Researcher: The target is a putative bacterial transcriptional regulator. Its site spans helical surfaces and a connecting loop, mixing charged side chains with methionines.

Target sequence: MEAVREPAPVAKPARGSKKSRARSRSGIEPNNVRKLRQEAMMSKAELARRAGVSPLTIDRVEAGCPCRMDTKRKILEALGLKPSARAEVWPDIDAQS

Starting minibinder: SMEELLKEMVSIVEEFVEFVENNPGDKERYEELKRRGKELMRRIKNKGYAKEAYKKMKEMNRKLLKSGLSDSQIDLMTEFTRIMLDVLQ

The two are predicted to dock like this:
């Protein structure tokens, strides 16, 4: 009796067991966050603290996972960059509108 | 002289690159490099060369990022260079 405590039925897509990772590739948002952070000699933990986000968020962003514009703005500021530099960090950012 | 201190700084950073490439688990070597780096940065700060040292460290860091180090090796380098640079603050 494996209680279904997963609960949460919930618009979660976890119906299948584990799916493939192929789907995550279609959500890739290329960026230079890792490069710019490393050029600033800043650890992931330090960037996360300055931006007010979790270190996991930084890991995901550097791997190309999409993030909200608010998160992008926080990261830009934490890197010491002006909003006008956003396209240098996320090359496709302005093509979305 | 400033040039000698900066050359010494470059040498310590290059020794740390060798450490992360060859034996990053050597805790005694890590602590030695860290101690030497911090002592050197105190000397640099006391002589008033902090701005020049920071500029040189950024220059070296840019070259290291293009050298083929892995992300984990770069993370170790970042931690080490941060420890040295924090002494200048």
């Amino acid at each position: 009796m494996e209680a279904v405590r997963e609960p949460a039925p919930v618009a979660k897509p976890a119906r299948g067991s584990k799916k493939s990772r192929a789907r995550s590739r279609s959500g890739i948002e290329p960026n230079n966050v890792r490069k710019l952070r490393q050029e600033a000699m800043m650890s992931k933990a330090e960037l996360a603290r300055r931006a007010g986000v979790s270190p996991l968020t930084i890991d995901r962003v550097e791997a190309g996972c999409p993030c909200r514009m608010d998160t992008k703005r926080k990261i830009l500021e934490a890197l010491g960059l002006k909003p006008s530099a956003r396209a240098e960090v996320w090359p496709d950012i302005d093509a979305q509108s | 002289s400033m040039e000698e201190l900066l050359k010494e700084m470059v040498s310590i950073v290059e020794e740390f690159v060798e450490f992360v490439e060859n034996n990053p688990g050597d805790k005694e070597r890590y602590e030695e490099l860290k101690r030497r780096g911090k002592e050197l940065m105190r000397r640099i700060k006391n002589k008033g060369y902090a701005k020049e040292a920071y500029k040189k460290m950024k220059e070296m860091n840019r070259k290291l990022l293009k050298s083929g180090l892995s992300d984990s090796q770069i993370d170790l380098m970042t931690e080490f260079t941060r420890i040295m640079l924090d002494v200048l603050q």

Modeller: All structures and binding changes here are predicted, not measured. Binder helices 3 and 4 face the site, with Tyr54, Lys58, Asn61, Thr78 and Leu85 surrounding target Met41.

Researcher: What does D75Y do on helix 4?

Modeller: Predicted affinity decreases sharply. Binder Asp75 forms a salt bridge with target Arg37, whereas the tyrosine design has no reliable placement. Losing the negative charge may be responsible.

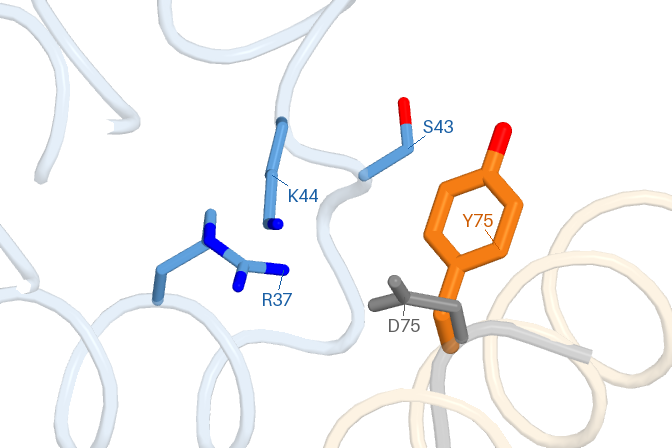
D75Y overlaid on the earlier pose, with the old side chain gray, the new orange, and target Arg37, Ser43 and Lys44 blue. The close-ups each come from a single predicted structure, whose polar contacts are dashed; the text follows the consensus of the predictions, so the two can differ.

Researcher: And V20A in helix 1, with T78F, T81I and R82Q in helix 4?

Modeller: This comes out ahead in the prediction and becomes the working design. Binder Thr78 rests against target Met41 and Met42; the larger phenylalanine also reaches Gln38 and Ser43. Binder Gln82 loses arginine's hydrogen bond to the target Met41 backbone, position 81 still grazes that methionine, and position 20 makes no lasting contact. The ring's wider coverage plausibly helps, but its effect is not isolated.

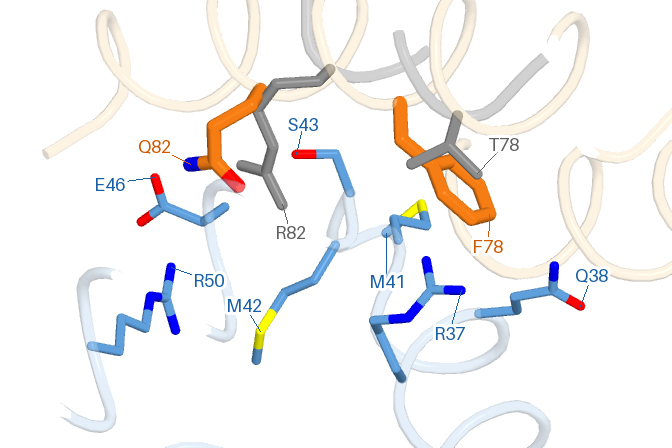
T78F and R82Q beside target Gln38, Met41, Met42, Ser43 and Glu46.

Researcher: What about E39R in binder helix 2, with Y54E, M57I and K58E in helix 3?

Modeller: Predicted binding is much weaker. Binder Tyr54, Met57 and Lys58 lie against target Met41, and no dependable pose emerges after the substitutions. Glutamates probably make poor neighbours for that nonpolar side chain.

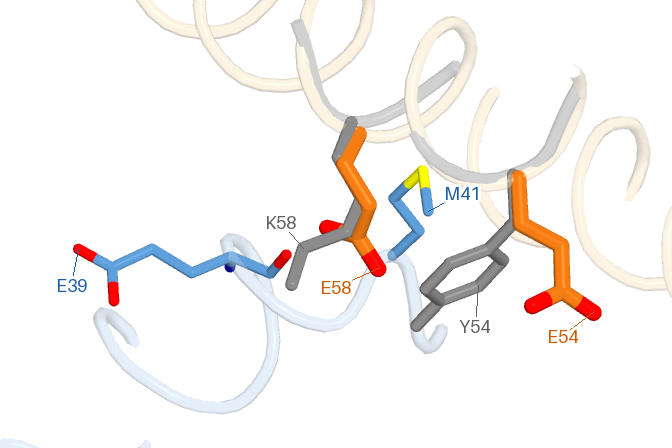
K58E and Y54E overlaid on the earlier pose near target Glu39 and Met41.

Researcher: How about E21K, E28A and I74L, in helices 1, 2 and 4?

Modeller: Predicted affinity increases, and all three carry forward. Binder positions 21 and 28 lack steady contacts, while Leu74 only brushes target Gln38, where isoleucine packed. The pose shifts: binder Gln82 gains a hydrogen bond to the target Ser43 backbone and contact with Glu46, while binder Phe78 leaves target Met42 and Ser43. No single substitution can take the credit.

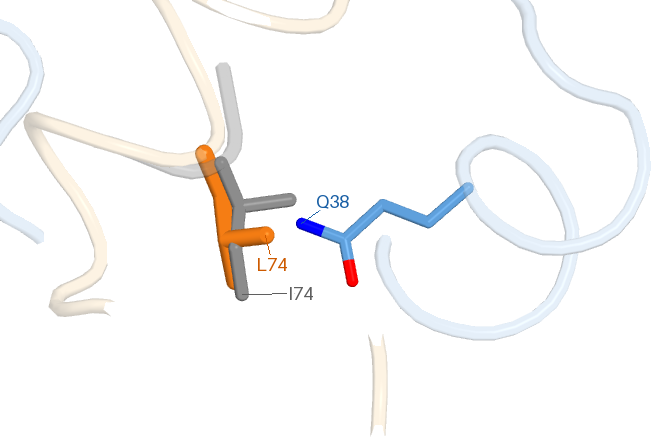
I74L near target Gln38, with the old binder overlaid on the new pose.

Researcher: What follows from Y54G, N61L, F78H and Q82K?

Modeller: They are predicted to diminish binding greatly, leaving the pose uncertain. Glycine removes a ring from beside target Met41, and leucine cannot reproduce binder Asn61's hydrogen bond to the target Gln38 backbone. Either could matter, as could the helix 4 changes.

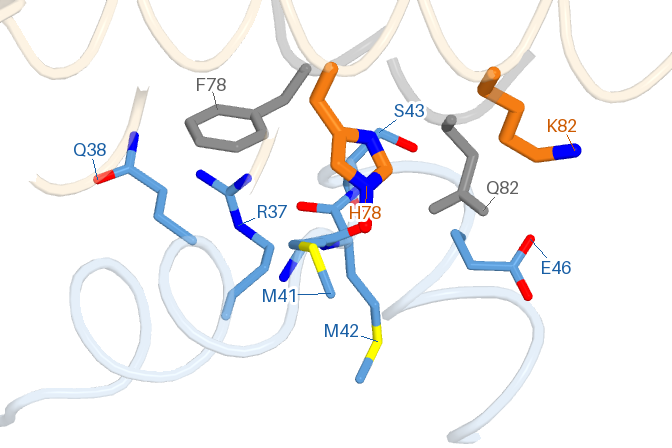
F78H and Q82K beside target Gln38, Met41, Ser43 and Glu46.

Researcher: And L74A alone?

Modeller: It comes out far behind in the prediction, without a trustworthy pose. Leucine's light contact with target Gln38 hardly explains that; perhaps its bulk supports the binder's own helix packing.

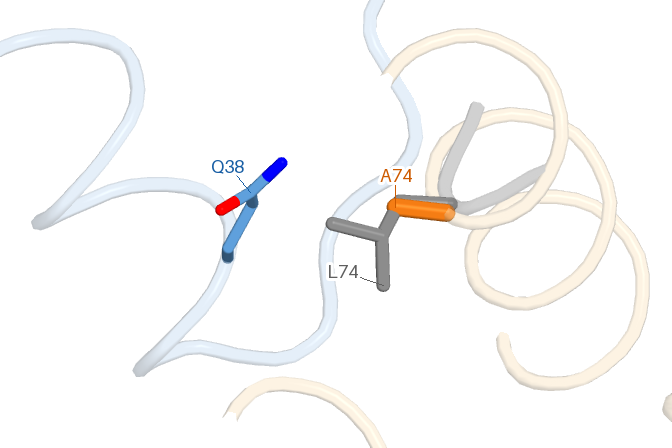
L74A overlaid on the earlier pose near target Gln38.

Researcher: What of K58V and N61F, with S72V on helix 4?

Modeller: This is expected to be a much weaker binder, and its placement is unresolved. Phenylalanine cannot hydrogen-bond to the target Gln38 backbone, and valine has less reach toward target Met41 than lysine, so both are suspects. Binder Ser72 has no stable contact to lose.

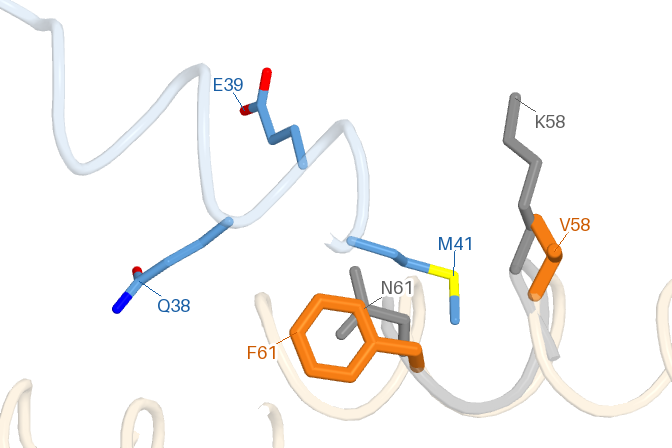
N61F and K58V beside target Gln38, Glu39 and Met41.

Researcher: How does L88E fare, in the binder's terminal loop?

Modeller: It is predicted to boost binding and joins the working design. Neither side chain steadily touches the target. Elsewhere, binder Asp71 gains a hydrogen bond to target Gln38, and binder Asp75 and Phe78 settle against target Ser43 and Met42, respectively. Losses include binder Asp75's salt bridge to target Lys44 and binder Gln82's backbone bond with target Ser43. The benefit appears indirect, possibly through long-range attraction to a positively charged target.

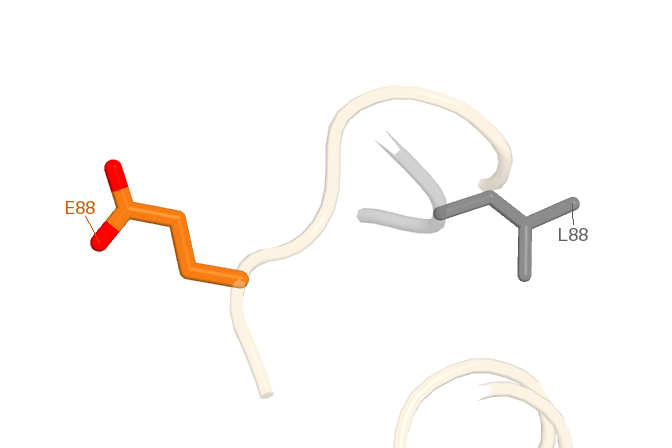
L88E, with the old binder overlaid on the new pose and no target residue near enough to draw.

Researcher: What does N61D do?

Modeller: Predicted affinity decreases steeply, and no convincing pose remains. Aspartate matches asparagine's size but cannot donate a hydrogen bond, suggesting that the target Gln38 backbone needs a donor here. Charge beside target Met41 may also be costly.

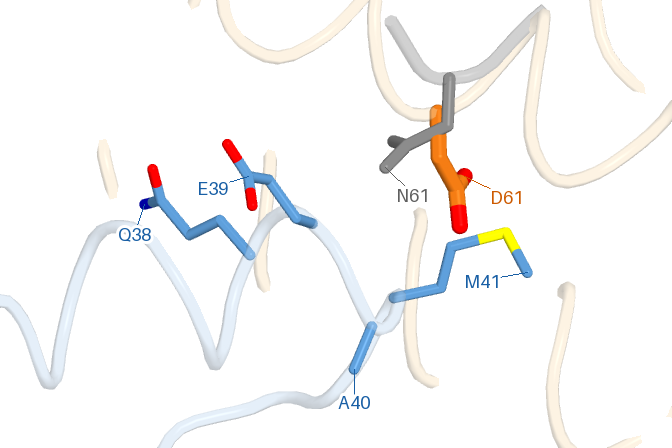
N61D overlaid on the earlier pose near target Gln38, Glu39 and Met41.

Researcher: And M57W, L65M, D75E and L85I?

Modeller: The design comes out far behind in the prediction, with no settled pose. Glutamate keeps the charge facing target Arg37 but lengthens the side chain, while tryptophan may crowd target Met41. Their effects cannot be separated from the others.

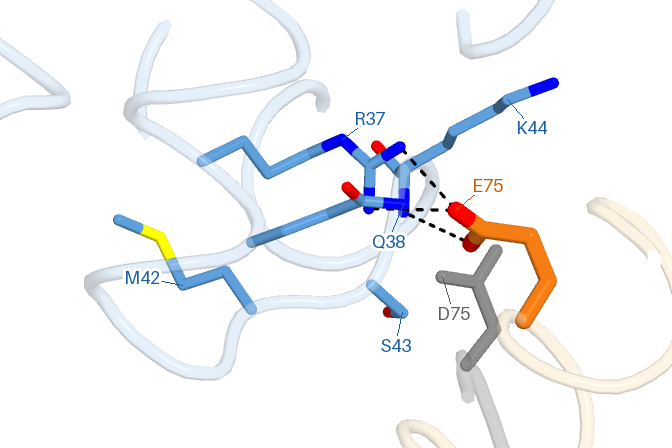
D75E beside target Arg37, Ser43 and Lys44.

Researcher: What about L65A, D75H and E79L?

Modeller: Predicted binding is far weaker, and the new contacts are uncertain. In the working design, Leu65 covers target Gln38 and Glu39, Asp75 pairs with target Arg37, and Glu79 hydrogen-bonds to target Ser43. The replacements plausibly undermine each interaction.

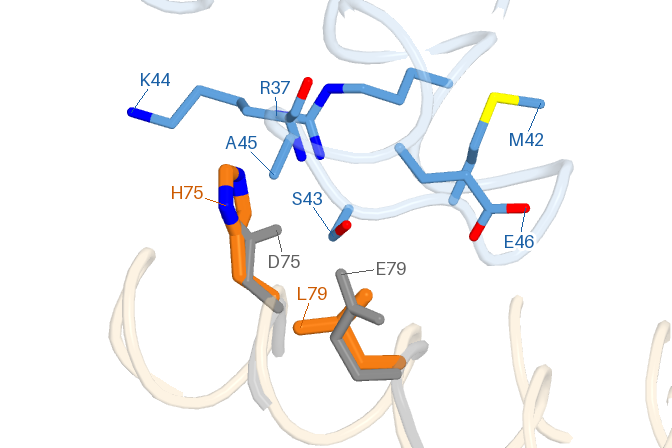
D75H and E79L overlaid on the earlier pose near target Arg37 and Ser43.

Researcher: How do Y54A, D71L, E79Y and Q82V fare?

Modeller: A much weaker binder is expected, with no reliable docking. Leucine cannot replace binder Asp71's salt bridge to target Arg34, and alanine offers target Met41 less surface than tyrosine. Removing acids from helix 4 probably suits this site poorly.

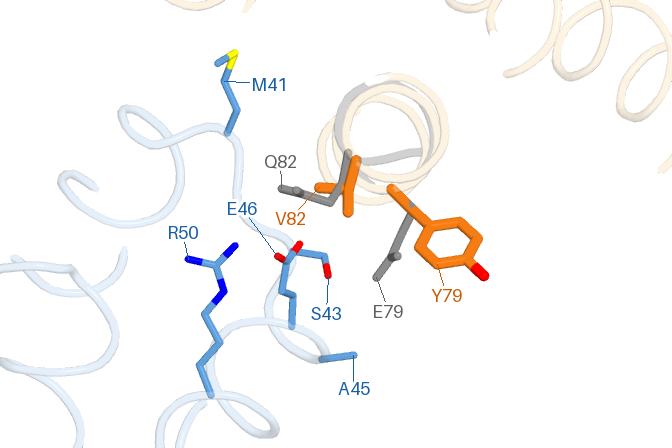
E79Y and Q82V overlaid on the earlier pose near target Ser43 and Glu46.

Researcher: And M57W, N61F and E79V together?

Modeller: They are predicted to diminish binding severely, leaving no clear pose. Larger rings may overfill the space around target Met41, while the side chains that hydrogen-bond to the target's Gln38 backbone and Ser43 are gone.

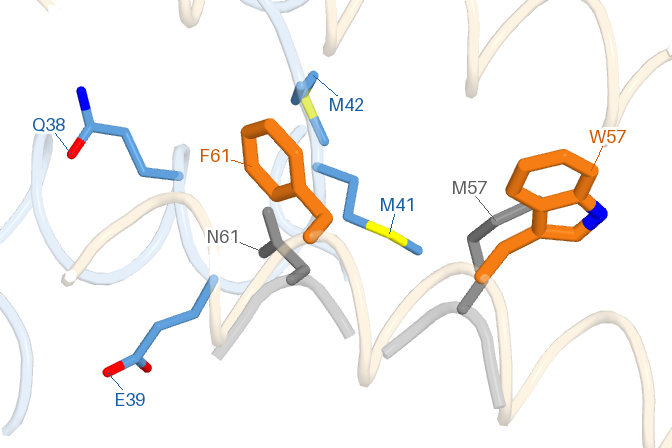
N61F and M57W overlaid on the earlier pose near target Gln38 and Met41.

Researcher: What happens with K58L, L65S, L74V and Q82V?

Modeller: Predicted affinity decreases greatly, and placement is doubtful. Binder Leu65 and Leu74 border target Gln38, and binder Gln82 meets target Glu46. Shortening all three may leave gaps.

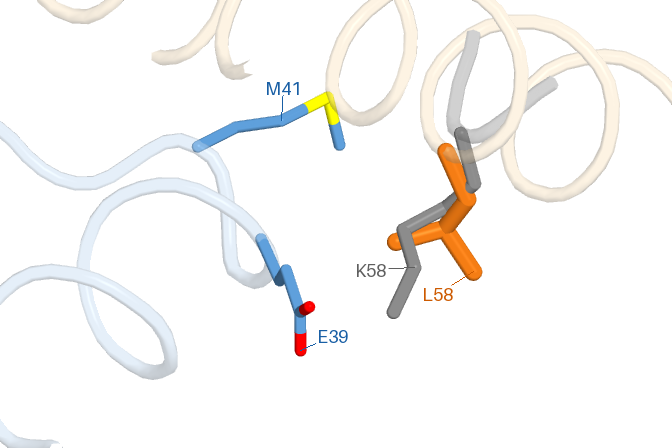
K58L overlaid on the earlier pose near target Glu39 and Met41.

Researcher: And L74Q alone?

Modeller: It comes out far behind in the prediction. Where leucine skims target Gln38, glutamine hydrogen-bonds to target Arg34. However, binder Asp75 loses its salt bridge to target Arg37, and binder Met57 leaves target Met41. The new bond apparently cannot repay the disruption.

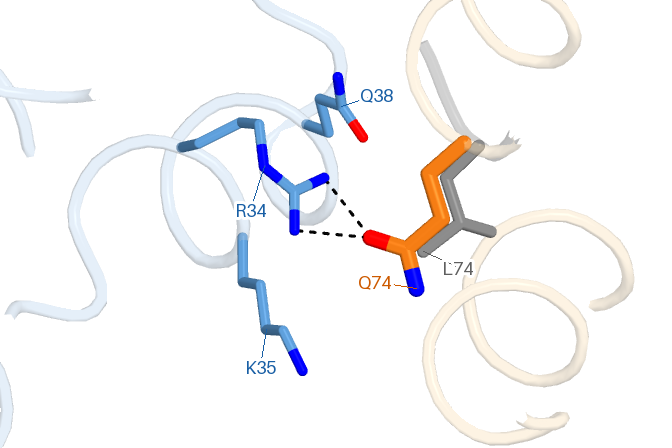
L74Q near target Arg34, Lys35 and Gln38, with the old binder overlaid on the new pose.

Researcher: What about L74K, F78R, E79V and I81V?

Modeller: Predicted binding is much weaker, without a credible pose. Binder Phe78 and Ile81 provide nonpolar contact with target Met41. Disturbing that while making helix 4 more positive near the target's arginines is probably unfavorable.

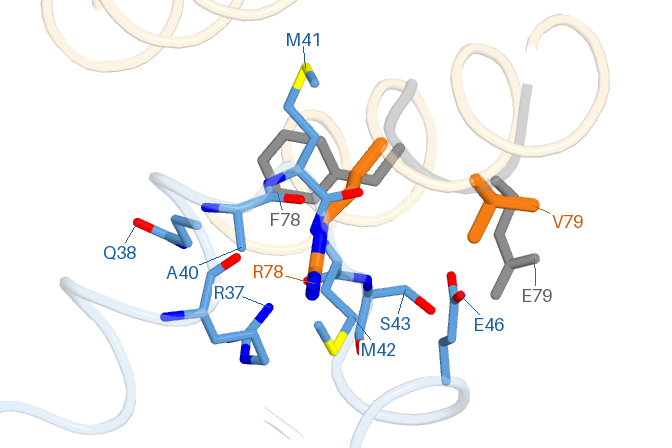
F78R and E79V overlaid on the earlier pose near target Arg37, Met41 and Ser43.

Researcher: And L65M, L74H, F78H and Q82L?

Modeller: This is expected to be a far weaker binder. In a shifted pose, binder His78 hydrogen-bonds to target Arg37 and the Met42 backbone, and position 82 moves from target Glu46 onto the loop. Binder Asp75 switches its salt bridge from target Arg37 to Arg34, and binder Asp71 loses its own. Those losses may outweigh the gains.

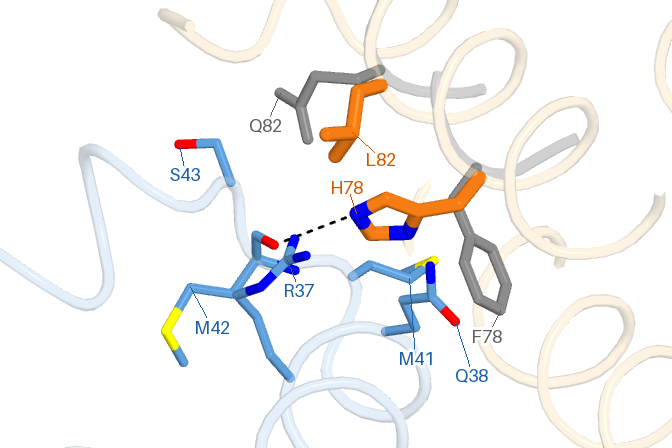
F78H and Q82L near target Arg37, Met41, Met42 and Ser43, with the old binder overlaid on the new pose.

Researcher: Which design is best overall?

Modeller: The one carrying V20A, E21K, E28A, I74L, T78F, T81I, R82Q and L88E. Its predicted binding is far stronger than the starting design's, with a confidently modelled interface.

Final sequence: SMEELLKEMVSIVEEFVEFAKNNPGDKARYEELKRRGKELMRRIKNKGYAKEAYKKMKEMNRKLLKSGLSDSQLDLMFEFIQIMLDVEQ

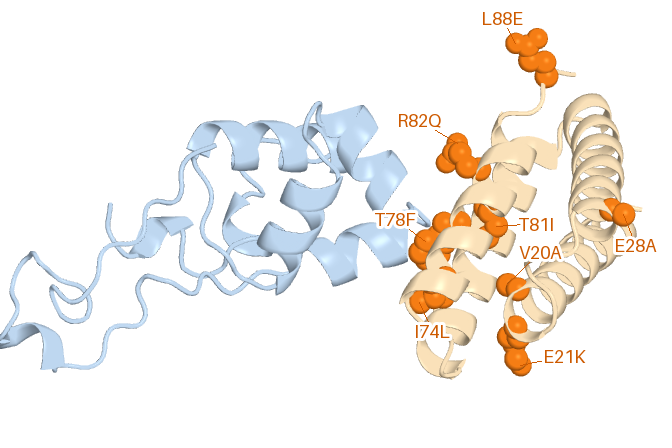
The final complex, with the target pale blue, the binder pale orange and substituted side chains as orange spheres.

Researcher: What does this target want from a binder?

Modeller: The predictions favor a largely nonpolar cradle for target Met41, built from binder Tyr54, Met57, Phe78 and Ile81, with binder Leu65 against target Gln38 and Glu39. They favor a neutral hydrogen-bond donor at binder position 61, aspartates at 71 and 75 facing target Arg34 and Arg37, and glutamate at 79 facing target Ser43. A large aliphatic residue at binder position 74 and glutamate at 88 appear to help indirectly.

Single substitutions argue against aspartate at 61, tyrosine at 75, and small or polar residues at 74. Grouped substitutions suggest, less firmly, avoiding added charge or crowding around target Met41 and the removal of helix 4's acids.